# Designing a nanobody against a Periweissella RelE/ParE-family toxin

The target is a type II toxin-antitoxin system toxin of the RelE/ParE family, from Periweissella.

Target sequence: MKRKRKFIMYIDSQRHNYFAEYYQQLPKRDRKKMLALMIQIQEINLLIAQRQLWVRRVARDFYELRCYVDRGIMHCAYFFVVNDYYIITNAYLKIDKEQAYQEQLIAEKRKAEWSLTNAN

Starting nanobody, with residues numbered sequentially along the chain: QVQLQESGGGLVQAGGSLRLSCAVSGSTLRVLTMDWYRQAPGKQRELVASLAIGDMTTYADSVKGRFTITRDNAKNTVYLQMNSLKPEDTAVYYCHADFYNRRNPDDSDEYWGQGTQVTVSS

Co-folded model of the target and the binder:
Amino acid sequence: MKRKRKFIMYIDSQRHNYFAEYYQQLPKRDRKKMLALMIQIQEINLLIAQRQLWVRRVARDFYELRCYVDRGIMHCAYFFVVNDYYIITNAYLKIDKEQAYQEQLIAEKRKAEWSLTNAN
Amino acid sequence: QVQLQESGGGLVQAGGSLRLSCAVSGSTLRVLTMDWYRQAPGKQRELVASLAIGDMTTYADSVKGRFTITRDNAKNTVYLQMNSLKPEDTAVYYCHADFYNRRNPDDSDEYWGQGTQVTVSS
């Protein structure tokens, strides 16, 4: 039995939706591409998404969504898997490995915060 | 074929409230967004509110805190609750939907309603 998962957004205790803040700054075409990619990922299993290079596996149940757009620009978002959900913690324009690693640390902190608030 | 039909517009005094409805008929969905736009006379059409995947909502700065976009899946209807209305909110409000195009993923299918007039008097 294969269960389809749905994206939801991490929202902090002050009601900040970090993905939405990033997404709103994007050109309309880039926004559409990100949403379309999220729908495509929801329709298949993560192994296929990984083969398509739509996601990169960071650790067990922890992935980086990778949205290529024109001229080699790539928008990324970290998400973790819990039950029937993909929970997006942050998004960024990928510049280099050091910047992506700093975003990973933010994602791990937010995952830990989410787990303490939403245990079980 | 998708069809969008707005309702709920009208004349209201400043400080009042209105709820717009957008009934969606036709094919189900790979909906990217369901949106409300508005266009005042002599101005360009602007995004007011957007409801996207993950129930993510976004709002224009001018309406944030006063307007709320919601969805009722059982009625296949999207709503715009407009509170604390101001004369500058006067416009034709349009429902808009953007669908994922499976055959051409780099493109999308956009649908517009006919528009409903909202007039806020002082």

All structures and binding outcomes here were computed from predicted interfaces; nothing was measured in the lab.

## 1. D98E and Y100N

With D98E and Y100N applied together to the starting nanobody, binding was predicted to go down, so the start remained the baseline. Both residues sit in CDR3. The binder's Asp98 formed a salt bridge with the target's Lys32, and Glu98 kept it while also reaching Lys28. Tyr100 had lain against the target's Ala36, Ile39 and Gln40, with a hydrogen bond to Gln40, whereas Asn100 only grazed Ala36. The binder's Arg30 also lost its salt bridge to the target's Glu43. A small polar side chain probably could not replace the broad aromatic one, though the pair was never separated.

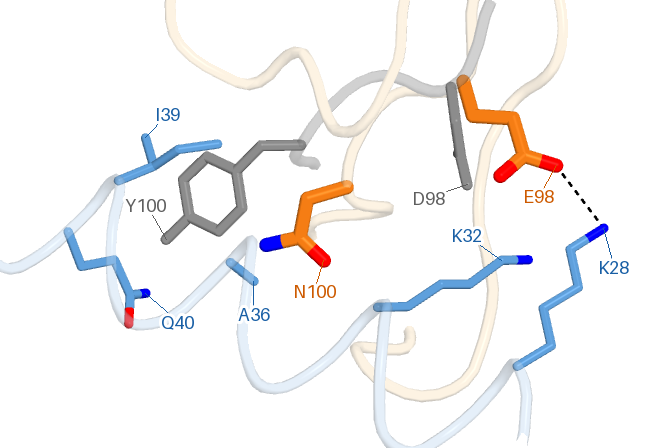
Close-up of D98E and Y100N, with the old side chains in gray, the new ones in orange and the target's Lys28, Lys32, Ala36, Ile39 and Gln40 in blue. Throughout, dashed lines are the polar contacts of just the one model drawn; some don't hold up in repeat predictions, and the text doesn't count them.

## 2. I53V

For the I53V variant, predicted affinity for the target rose relative to the baseline, and I53V was carried forward. This CDR2 residue faces a target helix. Ile53 had touched the target's Met38, Ile39 and Gln42; Val53 kept the first two and exchanged Gln42 for Leu35. The contacts therefore became entirely hydrophobic, which may be why the slightly smaller side chain suited this spot.

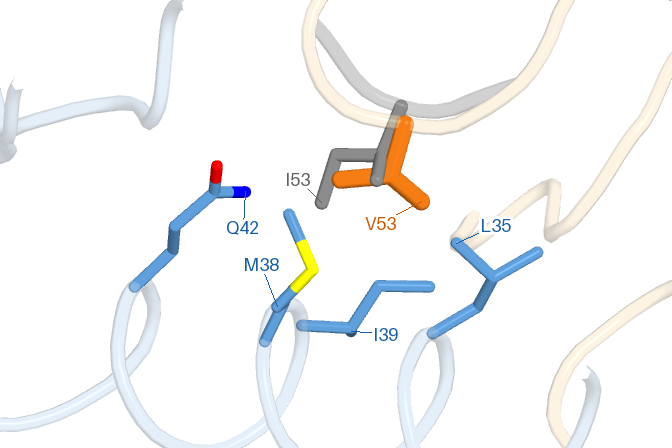
Close-up of I53V beside the target's Leu35, Met38, Ile39 and Gln42.

## 3. L32N

Scoring L32N suggested much poorer binding to the target, and the baseline stood. In CDR1, the binder's Leu32 had been nestled against the target's Leu35, Ala36 and Ile39. With Asn32, the model could no longer place the nanobody on the target with any confidence, so there are no new contacts to read. The likely problem is a polar amide facing a greasy patch.

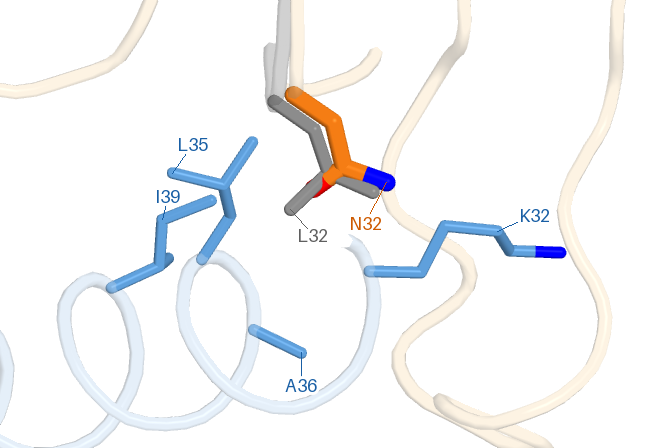
Close-up of L32N near the target's Lys32, Leu35, Ala36 and Ile39.

## 4. V53T and M56L

The V53T and M56L variant was predicted to bind the target worse, so neither substitution was kept. Both positions are in CDR2. Val53 had solid contact with the target's Leu35, Met38 and Ile39, while Thr53 made only glancing contact with those residues and Gln42. Leu56 held the same four target neighbors as Met56 had: Met9, Phe19, Ala20 and Tyr23. The contacts point towards Thr53, whose hydroxyl makes it more polar than valine, but the pairing leaves the blame unproven.

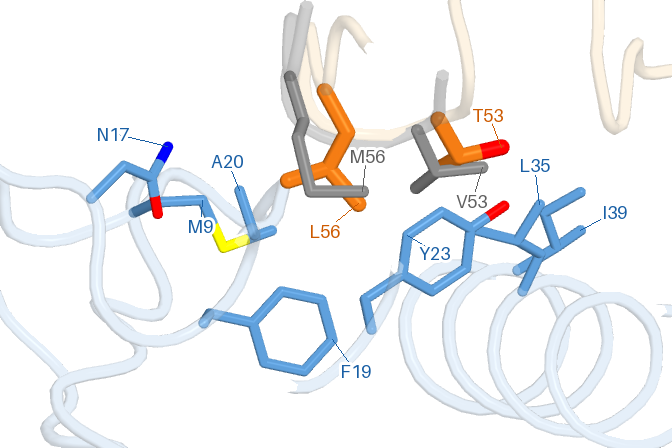
Close-up of V53T and M56L with the target's Met9, Asn17, Phe19, Ala20, Tyr23, Leu35 and Ile39.

## 5. M56V and T58V

The M56V and T58V variant's predicted binding outperformed the baseline, and both CDR2 substitutions were carried forward. Val56 covered the same target residues as Met56: Met9, Phe19, Ala20 and Tyr23. Val58 kept Thr58's contact with the target's Gln24 and added Tyr23. Next door, the backbone of the binder's Thr57 gained a hydrogen bond to Gln24, while Glu110 lost its salt bridge with Lys32. More hydrophobic contact at position 58 may have helped, but this variant alone cannot divide the credit.

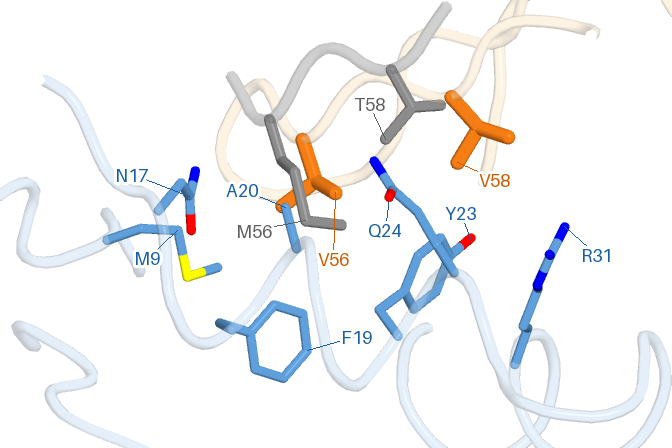
Close-up of M56V and T58V with the target's Met9, Asn17, Phe19, Ala20, Tyr23, Gln24 and Arg31.

## 6. L32E and S108A

Our model suggested that L32E and S108A together strongly hindered recognition of the target, leaving the baseline unchanged. Leu32 in CDR1 rested on the target's Leu35 and Ala36, and Ser108 in CDR3 contacted Lys32 and hydrogen-bonded to it. The variant had no reliable predicted pose, so neither new side chain's contacts can be judged. A charged Glu32 would be expected to fit poorly against Leu35 and Ala36, but losing the serine's hydroxyl could also have contributed.

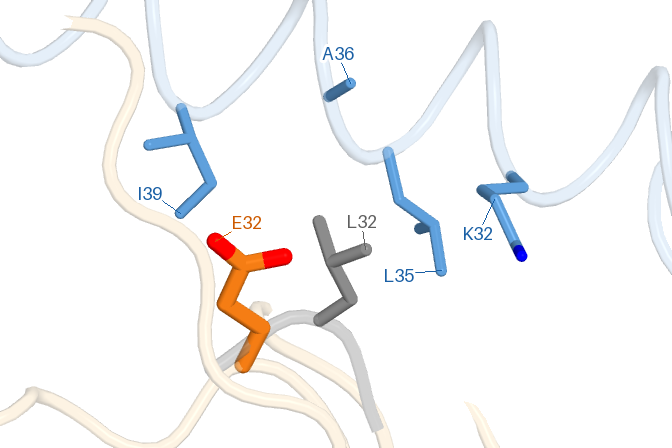
Close-up of L32E, laid onto the earlier design's pose, near the target's Lys32, Leu35, Ala36 and Ile39.

## 7. D98Y

With D98Y applied to the binder, binding was predicted to go down sharply, and the baseline held. By this stage the binder's Asp98, in CDR3, made only light contact with the target's Lys32. Tyr98 nevertheless left the model without a trustworthy pose. The substitution removed a negative charge near a lysine and added a bulky ring, and either change could be responsible.

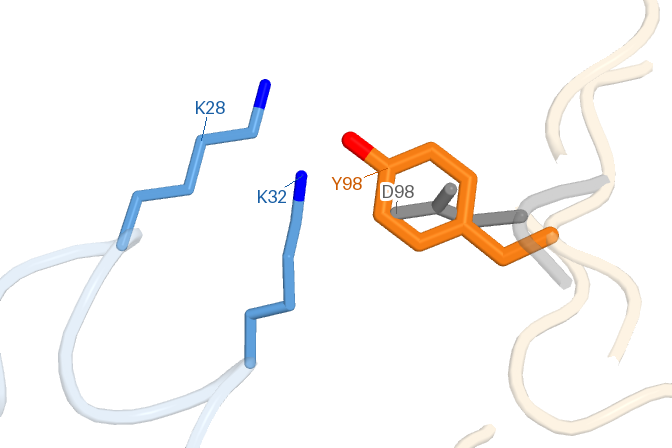
Close-up of D98Y, laid onto the earlier design's pose, near the target's Lys28 and Lys32.

## 8. D107F

For the D107F variant, predicted affinity stayed level with the baseline, which was retained. Asp107 sits in CDR3 and had only brushed the target's Lys32. Phe107 found no stable partner on the target at all. With so little contact before or after, a flat result is unsurprising.

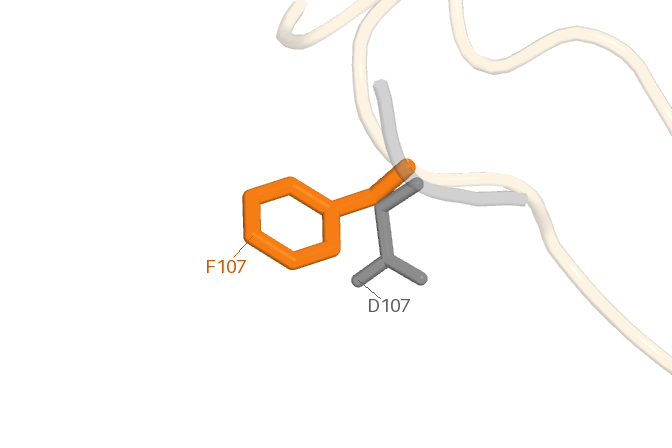
Close-up of D107F, where no target residue is close enough to be drawn.

## 9. V53T and D98G

Scoring V53T and D98G together suggested far poorer binding to the target, so the baseline stayed put. Val53 in CDR2 had been seated against the target's Leu35, Met38 and Ile39, while Asp98 in CDR3 lightly touched Lys32. No dependable pose emerged with Thr53 and Gly98. The variant combined a more polar residue at a hydrophobic contact with the loss of a negative charge near a lysine, and the two effects cannot be separated.

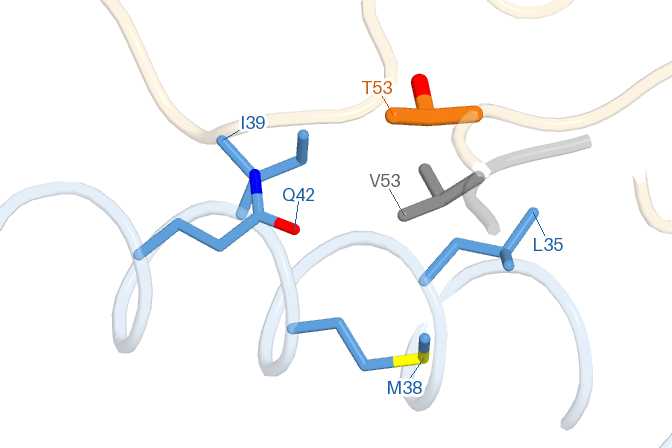
Close-up of V53T, laid onto the earlier design's pose, with the target's Leu35, Met38, Ile39 and Gln42.

## 10. G54F and Y100H

The G54F and Y100H variant was predicted to bind the target about as well as the baseline, which was kept. In CDR2, Gly54 had scarcely met the target's Phe7 and Met9; Phe54 spread over both, plus Leu35, Met38, Ile39 and Gln42. Meanwhile Val53 lost its contacts with Leu35 and Met38. In CDR3, His100 touched only Gln40, giving up Tyr100's contacts with Ala36 and Ile39 and its hydrogen bond to Gln40. The gains and losses may have offset each other.

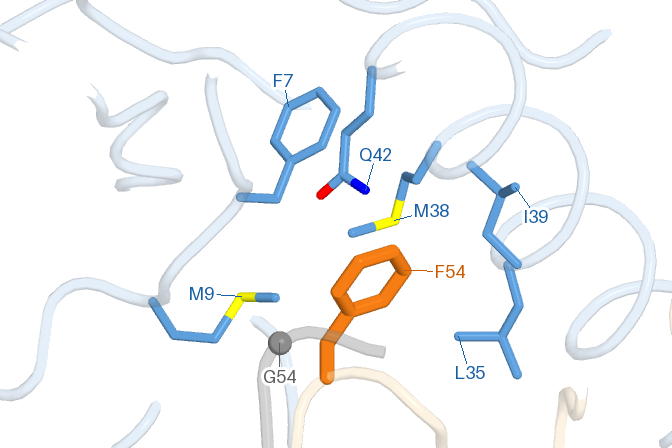
Close-up of G54F with the target's Phe7, Met9, Leu35, Met38, Ile39 and Gln42.

## 11. Y100T

The Y100T variant's predicted binding underperformed the baseline, so Tyr100 remained in CDR3. Tyr100 had covered the target's Ala36, Ile39 and Gln40 and hydrogen-bonded to Gln40. Thr100 just skimmed Ala36 and Ile39, and the binder's Arg30 lost contacts with Ile39 and Glu43. Threonine is probably too small to fill the space of an aromatic ring.

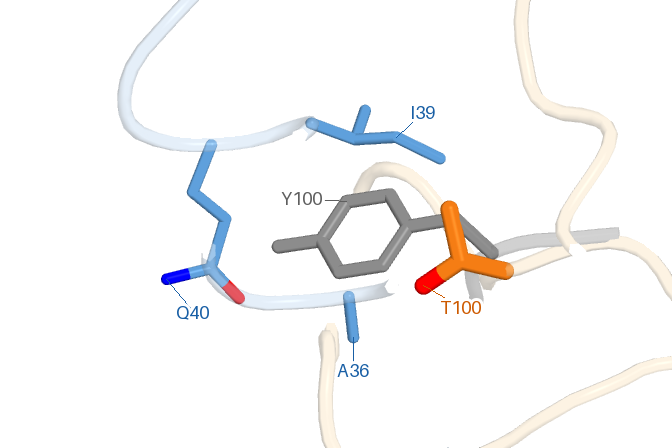
Close-up of Y100T with the target's Ala36, Ile39 and Gln40.

## 12. L32T and S108R

Our model suggested that L32T and S108R together greatly hindered recognition of the target, and the baseline was unchanged. Thr32 in CDR1 kept Leu32's contact with the target's Leu35 but lost Ala36. Arg108 in CDR3 still lay against Lys32, without Ser108's hydrogen bond. Putting a positive arginine beside a positive lysine is likely unfavorable, but the weaker hydrophobic contact at position 32 may matter as well.

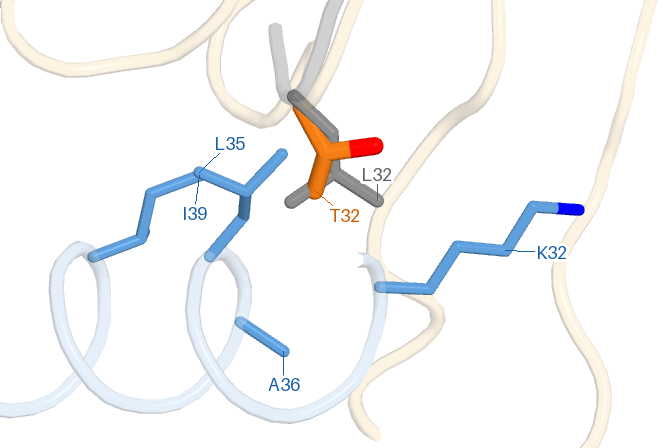
Close-up of L32T with the target's Lys32, Leu35, Ala36 and Ile39.

## 13. T28L and Y100F

With T28L and Y100F applied to the binder, binding was predicted to go up, and both substitutions joined the baseline. Position 28 in CDR1 had no lasting target contact before or after. In CDR3, Phe100 kept Tyr100's contacts with the target's Ala36, Ile39 and Gln40 but gave up the hydrogen bond to Gln40. The binder's Leu32 and Pro105 gained contacts with Ile39 and Gln40 respectively. The ring's hydrophobic contact seems to matter more than that hydrogen bond, although T28L's share is unknown.

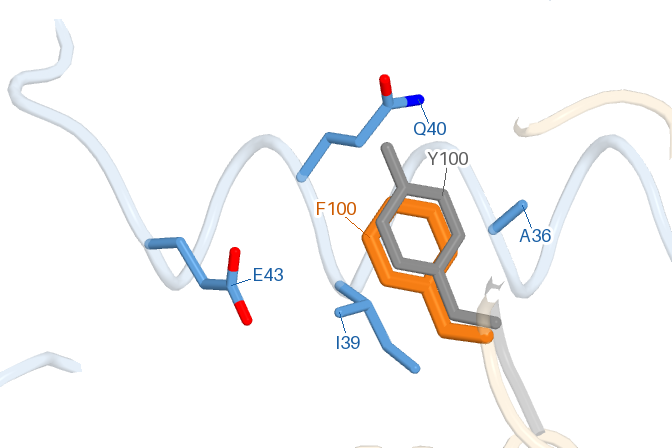
Close-up of Y100F with the target's Ala36, Ile39, Gln40 and Glu43.

## 14. V56M

For the V56M variant, predicted affinity fell relative to the baseline, so Val56 stayed in CDR2. Met56 retained the target's Phe19, Ala20 and Tyr23 but lost Met9. The binder's Glu110 regained a salt bridge with Lys32, which evidently did not compensate. The compact valine appears to suit this pocket better than the longer methionine.

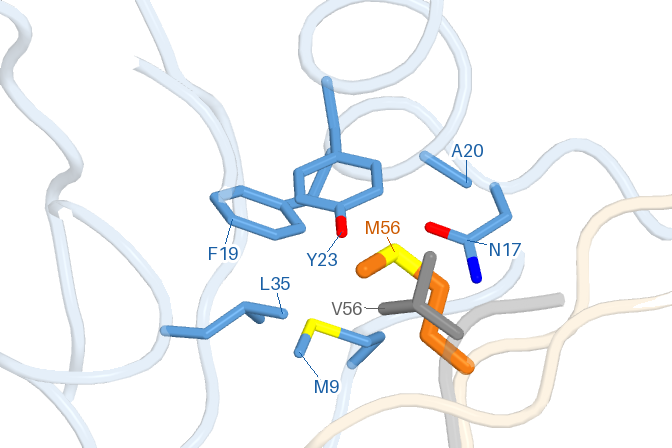
Close-up of V56M with the target's Met9, Asn17, Phe19, Ala20, Tyr23 and Leu35.

## 15. V56L and D107W

Scoring V56L and D107W together suggested much poorer binding to the target, and the baseline was retained. Leu56 in CDR2 touched the same target residues as Val56: Met9, Phe19, Ala20 and Tyr23. Trp107 in CDR3, like Asp107 before it, had no steady target contact. Elsewhere in that loop, Pro105 lost its contact with Gln40 and Ser108 its packing against Lys32. Those losses do not fully explain so large a drop, nor show which substitution caused it.

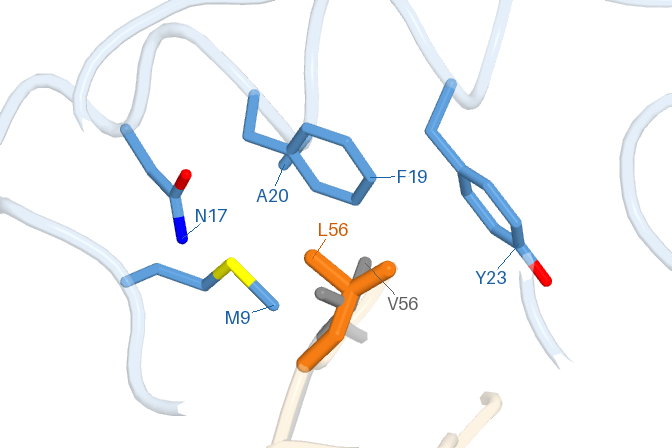
Close-up of V56L with the target's Met9, Asn17, Phe19, Ala20 and Tyr23.

## The overall best and what this target wants

The best design overall was the variant from trial 13, carrying T28L, I53V, M56V, T58V and Y100F. It was predicted to bind far better than the start.

Final nanobody: QVQLQESGGGLVQAGGSLRLSCAVSGSLLRVLTMDWYRQAPGKQRELVASLAVGDVTVYADSVKGRFTITRDNAKNTVYLQMNSLKPEDTAVYYCHADFFNRRNPDDSDEYWGQGTQVTVSS

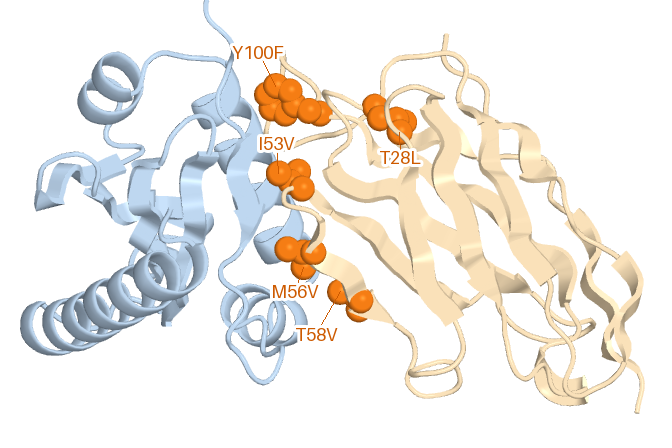
The whole final complex, with the target in pale blue, the binder in pale orange and the side chains that differ from the start as orange spheres.

The predictions favor a hydrophobic core built on the target's helices. Leucine at binder position 32 met Leu35, Ala36 and Ile39; asparagine alone was strongly unfavorable there, and glutamate and threonine appeared only in failing pairs. Valine suited position 53, while threonine there fared badly in both pairs. Valine also suited position 56, where methionine alone was worse. Valine at 58 came with an improvement, but only alongside M56V.

Position 100 calls for an aromatic side chain, with phenylalanine or tyrosine covering Ala36, Ile39 and Gln40. Threonine alone was too little, and asparagine failed in a pair. Histidine held level only alongside G54F.

Around the target's Lys32, the predictions favor keeping Asp98 and Ser108. Tyrosine at 98 was costly by itself, while the evidence against alanine or arginine at 108 comes from pairs. Above all, avoid polar or charged side chains against the Leu35, Ala36 and Ile39 patch, and be wary of adding positive charge beside Lys32.